Researcher: A tryptophan in a loop, near a partly acidic helix, marks this site on a bacterial protein with weak similarity to a toxin.

The target is: MEFNWSDDKNNLLLELRNVCFEDVVTSISNGKLLNIEKNPSKNFDNQYCLVVEISHYVYVVPFIKDKDLFFLKTIFPSRKQTKKYLGG

The starting nanobody is: QVQLQESGGGLVQAGGSLRLSCAASGYTFIPKYMAWYRQAPGKEREFVAAINKDGITRYADSVKGRFTISRDNAKNTVYLQMNSLKPEDTAVYYCAAGGKVRYRFYFYWGQGTQVTVSS

Predicted complex (target, then binder):
Amino acid sequence: MEFNWSDDKNNLLLELRNVCFEDVVTSISNGKLLNIEKNPSKNFDNQYCLVVEISHYVYVVPFIKDKDLFFLKTIFPSRKQTKKYLGG
Amino acid sequence: QVQLQESGGGLVQAGGSLRLSCAASGYTFIPKYMAWYRQAPGKEREFVAAINKDGITRYADSVKGRFTISRDNAKNTVYLQMNSLKPEDTAVYYCAAGGKVRYRFYFYWGQGTQVTVSS
Repeated sequence: MEFNWSDDKNNLLLELRNVCFEDVVTSISNGKLLNIEKNPSKNFDNQYCLVVEISHYVYVVPFIKDKDLFFLKTIFPSRKQTKKYLGG
Repeated sequence: QVQLQESGGGLVQAGGSLRLSCAASGYTFIPKYMAWYRQAPGKEREFVAAINKDGITRYADSVKGRFTISRDNAKNTVYLQMNSLKPEDTAVYYCAAGGKVRYRFYFYWGQGTQVTVSS
């Protein structure tokens, strides 16, 4: 898998949410990719979400797939997904 | 070949301080993302702190306010200043470094350094 993202967005995520796209990729490399789901929020057929555990909490990472390239758009903390995968 | 070598670990009493260093060697490599992770016995490796090329830092909640990550780009070195150490900080601490080249993220791990915090 190949990954890219906006550096400006990455810096905003660090500042506002204390999380970055490198955390996503590092967690995937540590076996913490929980699921890949179709993005339910918009009518974009090529939009999907990574469901990833980072530091004992679950995040949803919308991305656009172009062949083997995954462009990561943002990172949302998810109470629902945390409860589903970690809370039991 | 890029290698990361941690140093500065050891035994310290609770409330004490240690400073870890991680130096890159073997290649002229200026990583855009540097981080510290730790692994206690019987636990999974967990994130501690990270710093990017612009100096923006991030910390795990468990260490925020007690640990400070910094970097010296001239020496290709990242540091972790650990203050107010607690027995639960006992772990092997791993340095990590990486960045994107085109569309590929490269990520390297160090060998680890032991930190032991006694009561």

How do they meet?

Modeller: All structures and outcomes here are computed, with nothing measured experimentally. Numbering is sequential along each chain, not by an antibody scheme. The binder's CDR3 lies along target E2 through that tryptophan, W5, and reaches the target helix at E22, V25 and T26. Binder Y33 and R58 both engage target D23. Each step modifies the template, the best design so far.

Researcher: What comes of Y33→R in CDR1 with R58→M in CDR2?

Modeller: The variant is less likely to bind, by the model, and has no reliable pose. Y33 hydrogen-bonds to target D23 and R58 forms a salt bridge with it, so replacing both partners may be the cost.

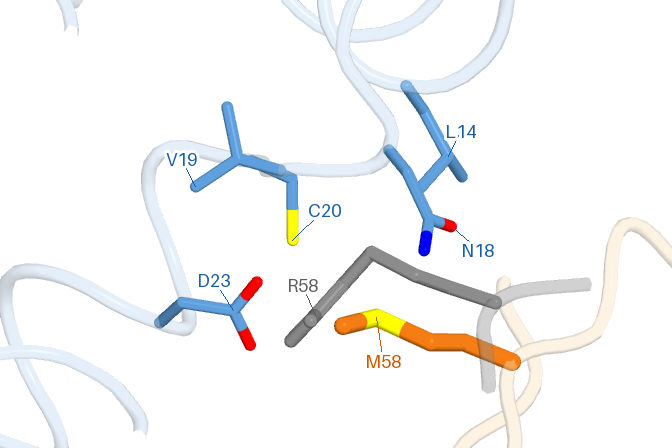
R58→M beside target L14, N18 and D23, with the old side chain gray, the new one orange and target residues blue. These views use one predicted model apiece and draw its polar contacts as dashes; the discussion ignores those that don't recur across predictions.

Researcher: And Y33→S with K100→M in CDR3?

Modeller: The calculation disfavors them, leaving the pose uncertain. Serine lacks the ring that rests against target C20 and E22, and methionine lacks the amine of K100, which hydrogen-bonds to target N4.

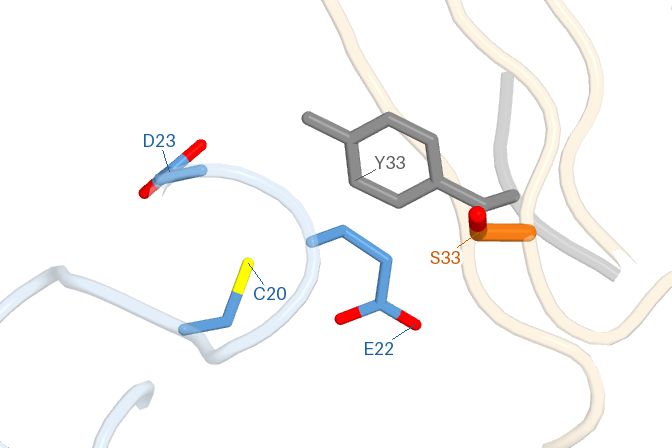
Y33→S beside target C20, E22 and D23.

Researcher: What about D54→N in CDR2 and Y103→I in CDR3?

Modeller: Predicted binding is about the same, so the template stays. Position 54 hardly reaches the target. I103 gives up packing against target N4 and L69 and trades a backbone hydrogen bond with target F3 for one to N4, suggesting the ring is dispensable.

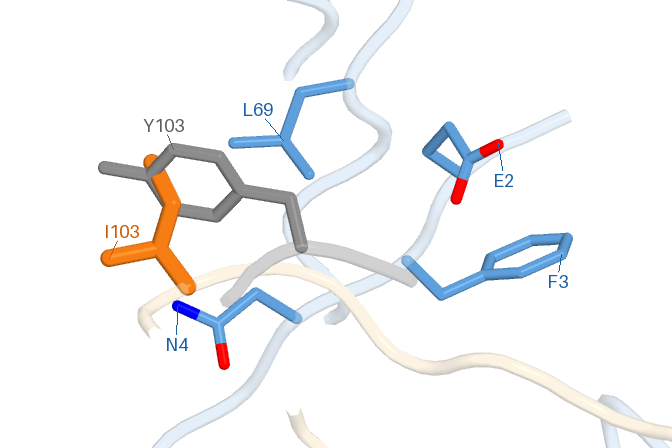
Y103→I beside target F3, N4 and L69.

Researcher: How do F105→Y and F107→L, both in CDR3, fare?

Modeller: This design is predicted to bind far more tightly and becomes the template. Y105 keeps its packing against target W5, E22 and V25, and adds packing and a backbone hydrogen bond with F3. L107 touches target V25 as well as T26, while binder framework residues R45 and W109 reach target N30 and S29. The loop may seat better, though neither substitution can be credited alone.

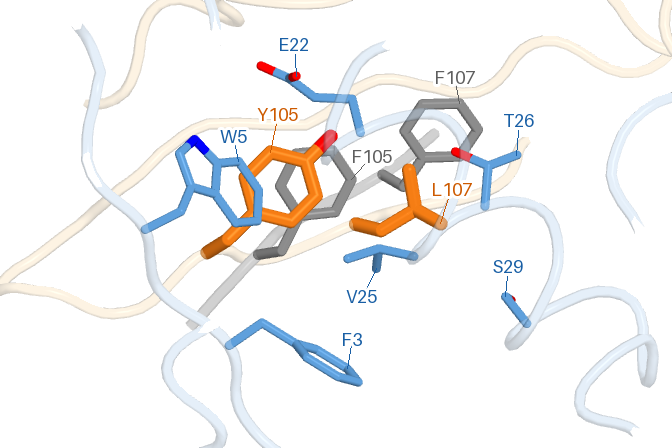
F105→Y and F107→L beside target F3, W5, V25 and T26.

Researcher: What of R104→Y with Y105→F in that loop?

Modeller: The result is expected to be a much weaker binder. Position 104 loses its salt bridge to target E2, and F105 lets go of target F3 and W5. The pose shifts, shedding framework contacts with target T26 and N30.

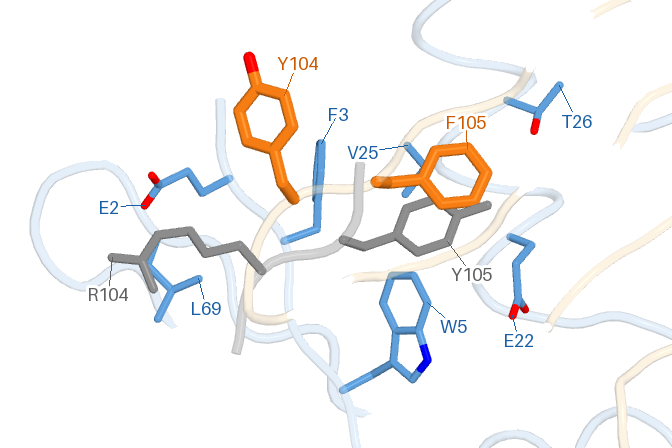
R104→Y and Y105→F beside target E2, F3, W5 and E22.

Researcher: And Y33→N with R58→Y?

Modeller: They are strongly disfavored by the calculation, and no dependable pose emerges. Tyrosine cannot reproduce arginine's salt bridge to target D23, which may contribute.

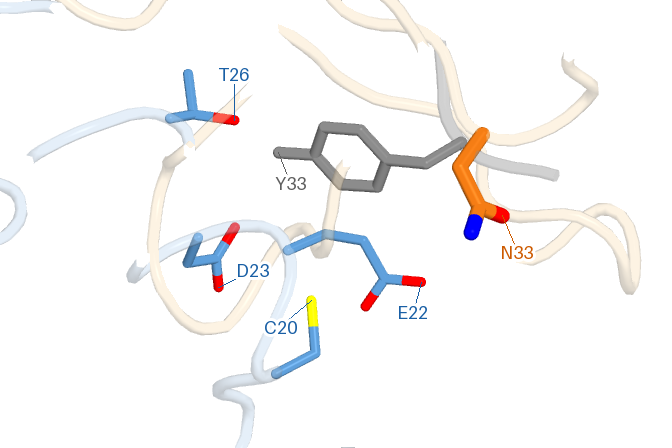
Y33→N, laid onto the template's pose, beside target C20, E22 and D23.

Researcher: What follows from K53→S in CDR2 and R104→I?

Modeller: This variant is more likely to bind, by the model, and both substitutions carry forward. Neither residue at 53 holds a steady contact. I104 still lies against target E2 but loses the salt bridge and the contact with target L69, while binder Y33 leaves target C20. These contacts do not explain the gain.

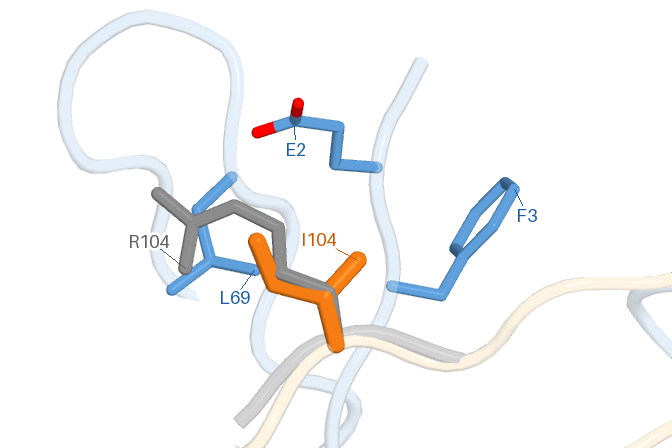
R104→I beside target E2, F3 and L69.

Researcher: How about Y33→N with K100→M?

Modeller: Binding is much less likely, by the model, with the pose unresolved. In the template, K100 hydrogen-bonds to target N4 and the W5 backbone, lies against W5 and pairs with D7. Methionine mimics lysine's greasy stem but not its charged tip.

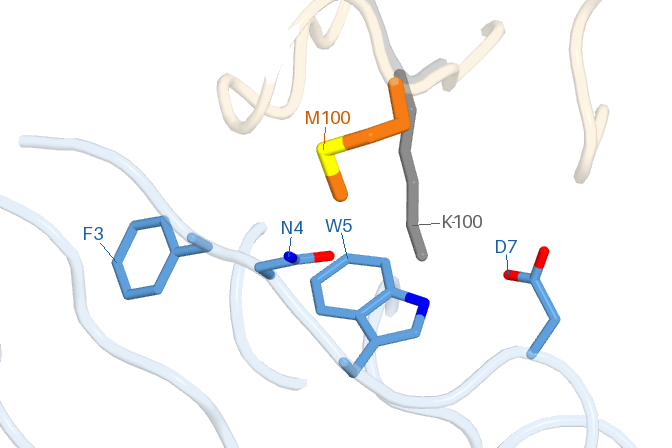
K100→M beside target N4, W5 and D7.

Researcher: And Y33→R with Y105→D?

Modeller: The design is predicted to bind far more weakly and cannot be placed with confidence. Aspartate would remove the ring from target F3, W5 and V25 and put a negative charge near E22, both plausible penalties.

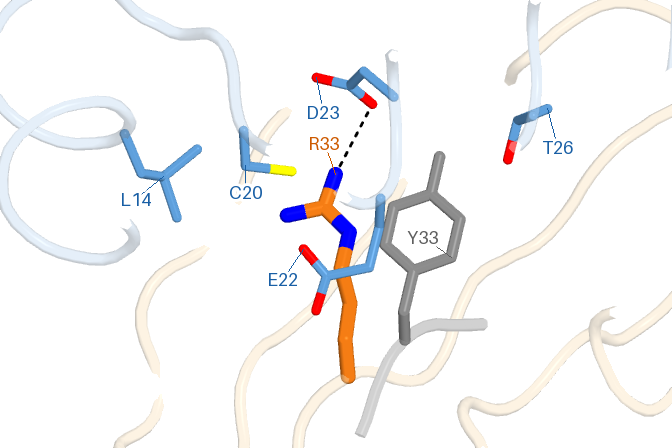
Y33→R beside target C20, E22 and D23.

Researcher: What does Y33→N do alongside Y103→S?

Modeller: The calculation rates it about level with the template, which is kept. N33 still touches target E22 but loses the hydrogen bond to D23. S103 retains the backbone bond to target N4, which needs no particular side chain. Since asparagine is tolerated here, R58→Y and K100→M are the likelier causes of the earlier losses with Y33→N.

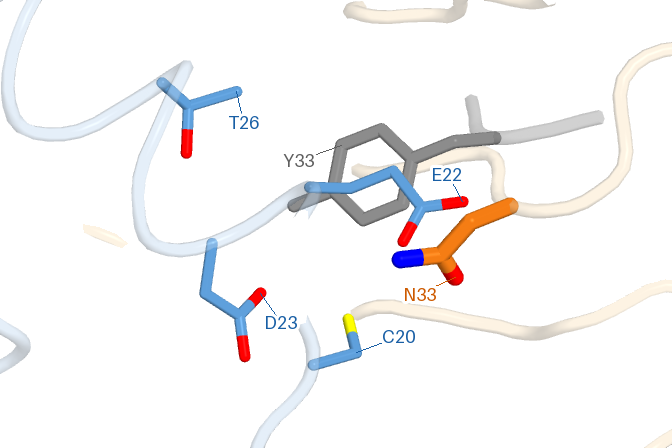
Y33→N beside target E22, D23 and T26.

Researcher: What about Y33→Q with Y105→N?

Modeller: A much weaker binder is expected, without a trustworthy pose. Asparagine is neutral, so charge repulsion alone seems insufficient to explain the trouble at 105. Lost aromatic packing fits both it and aspartate.

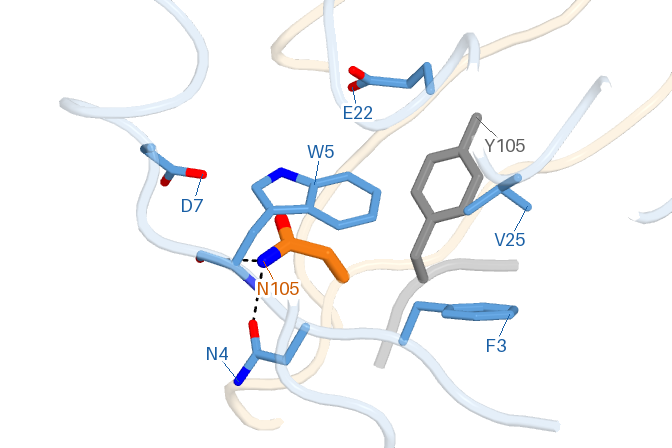
Y105→N beside target F3, W5, E22 and V25.

Researcher: How does the step with S53→K and L107→F turn out?

Modeller: It is disfavored by the calculation. K53 makes no lasting contact, F107 touches target V25 and T26 just as leucine does, and binder K32 even gains a salt bridge to target D7. The contacts leave this loss unexplained.

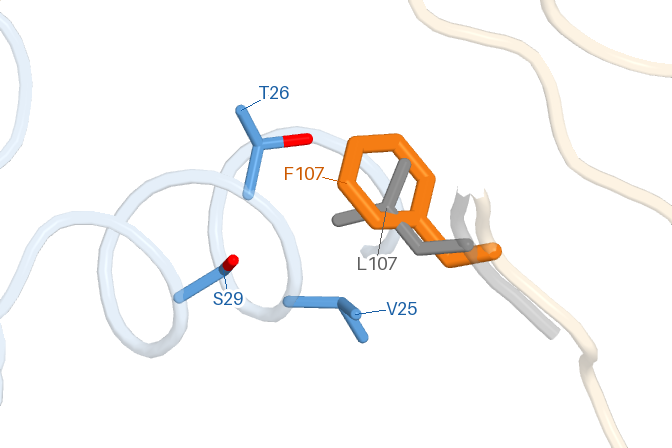
L107→F beside target V25, T26 and S29.

Researcher: And R58→W with I104→L?

Modeller: Predicted binding is far weaker. W58 settles against target L14 and C20, giving up N18 and the D23 salt bridge, and binder L107 loses target V25. L104 still touches target E2, so the missing arginine is the likelier cause.

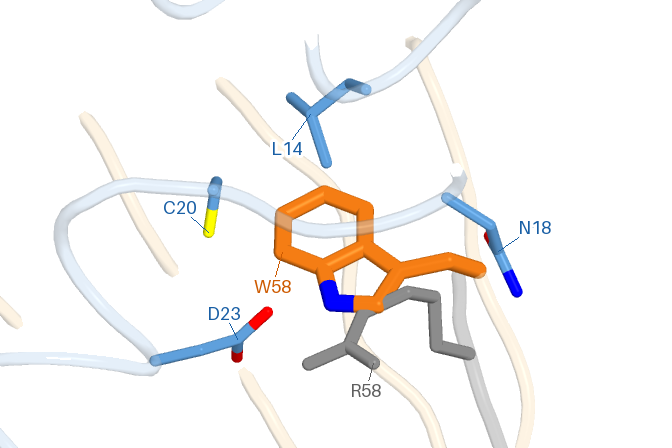
R58→W beside target L14, N18, C20 and D23.

Researcher: What comes of N52→P in CDR2 with Y105→R?

Modeller: The variant is far less likely to bind, by the model, and its placement is uncertain. N52 only grazes target L14, but proline could distort the loop, and arginine probably fits poorly where tyrosine meets target F3 and W5.

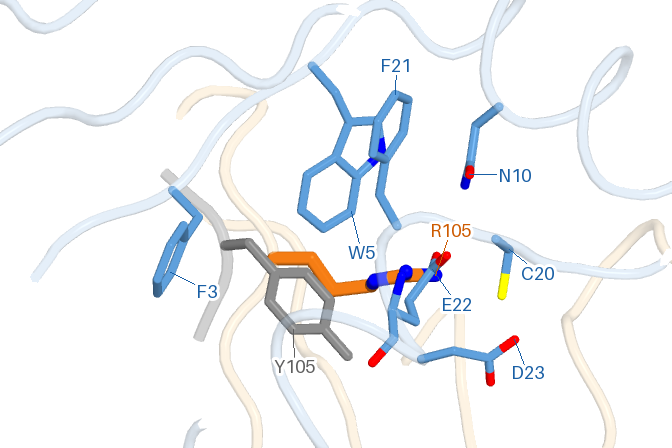
Y105→R, laid onto the template's pose, beside target F3, W5 and E22.

Researcher: And Y33→K with Y105→G?

Modeller: The calculation heavily disfavors this pair and yields no convincing pose. Glycine leaves no side chain to fill the space among target F3, W5 and V25, and may loosen CDR3.

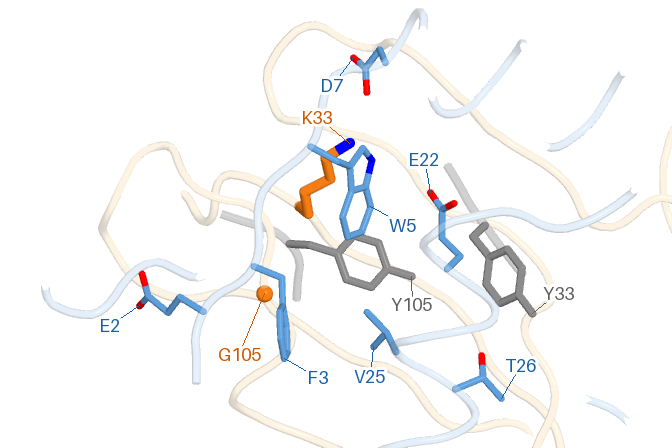
Y105→G and Y33→K beside target F3, W5, E22 and V25.

Researcher: What about Y33→W with Y105→R?

Modeller: This is expected to be a far weaker binder. W33 hydrogen-bonds to target E22 and R105 forms a salt bridge with D23, but the pose shifts. Position 105 leaves target F3, W5 and V25, and binder K100 leaves target N4 and W5. The new polar contacts apparently cannot compensate.

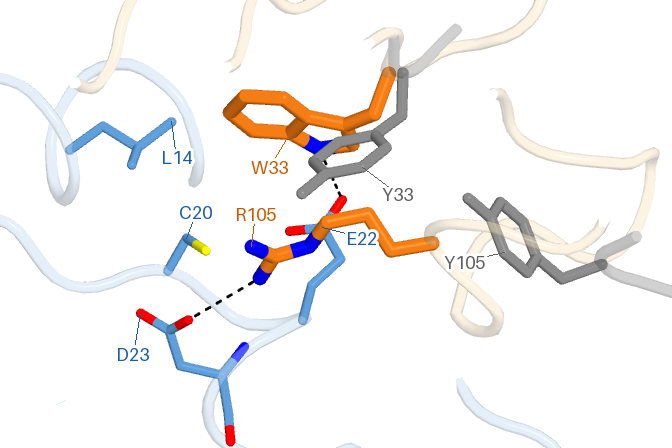
Y105→R and Y33→W, with the old binder laid onto the new pose, beside target L14, E22 and D23.

Researcher: How do N52→F and, in CDR3, R102→N fare?

Modeller: The design is predicted to bind more tightly and becomes the template. F52 rests against target L14 and E22, and binder R58 gains hydrogen bonds to target N18, including its backbone. Position 102 has no steady contact before or after, so the new ring is the more plausible contributor, though it is not tested alone.

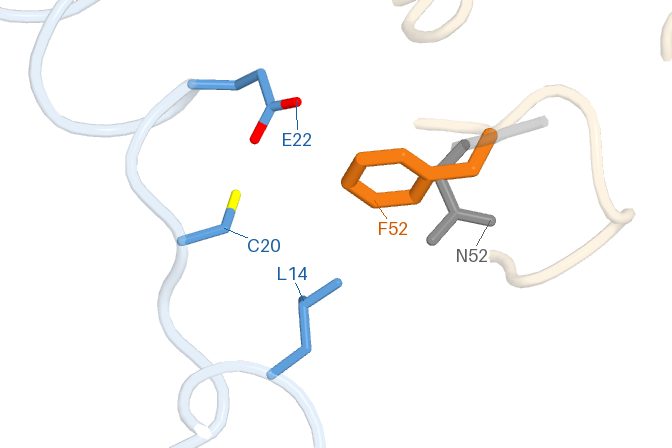
N52→F beside target L14, C20 and E22.

Researcher: Which design is best overall?

Modeller: The one carrying N52→F, K53→S, R102→N, R104→I, F105→Y and F107→L. It has a confidently modelled interface and is predicted to bind far more tightly than the start.

Its sequence is: QVQLQESGGGLVQAGGSLRLSCAASGYTFIPKYMAWYRQAPGKEREFVAAIFSDGITRYADSVKGRFTISRDNAKNTVYLQMNSLKPEDTAVYYCAAGGKVNYIYYLYWGQGTQVTVSS

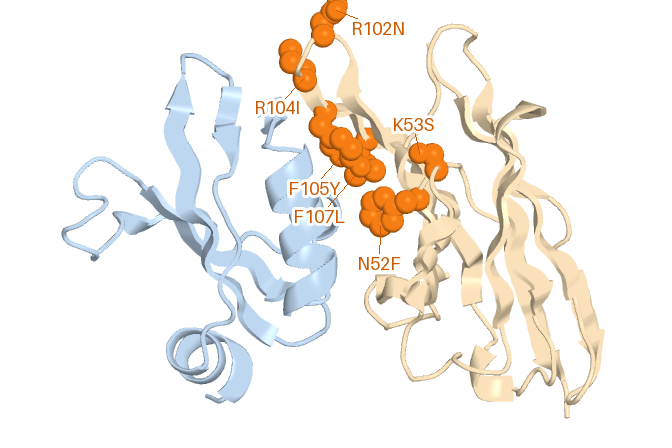
The final complex, with the target pale blue, the binder pale orange and side chains that differ from the start as orange spheres.

Researcher: What does this target want from a binder?

Modeller: Every step pairs substitutions, so individual roles are inferred. The predictions favor tyrosine at 105, packed among target F3, W5, E22 and V25, with its backbone bonded to F3. They also favor two positive anchors: lysine at 100 for target N4, W5 and D7, and arginine at 58 for target N18 and D23.

Around these, hydrophobic side chains fit: phenylalanine at 52 against target L14, isoleucine at 104 against target E2, and leucine at 107 against target V25 and T26. Binder framework residues Y37, R45 and W109 support the helix contact. Position 103 seems to work through its backbone and accepts smaller residues, while 33 tolerates asparagine in one pairing.

The predictions argue against removing the charge at 58 or 100, and against small or charged residues at 105, even where they offer a new salt bridge.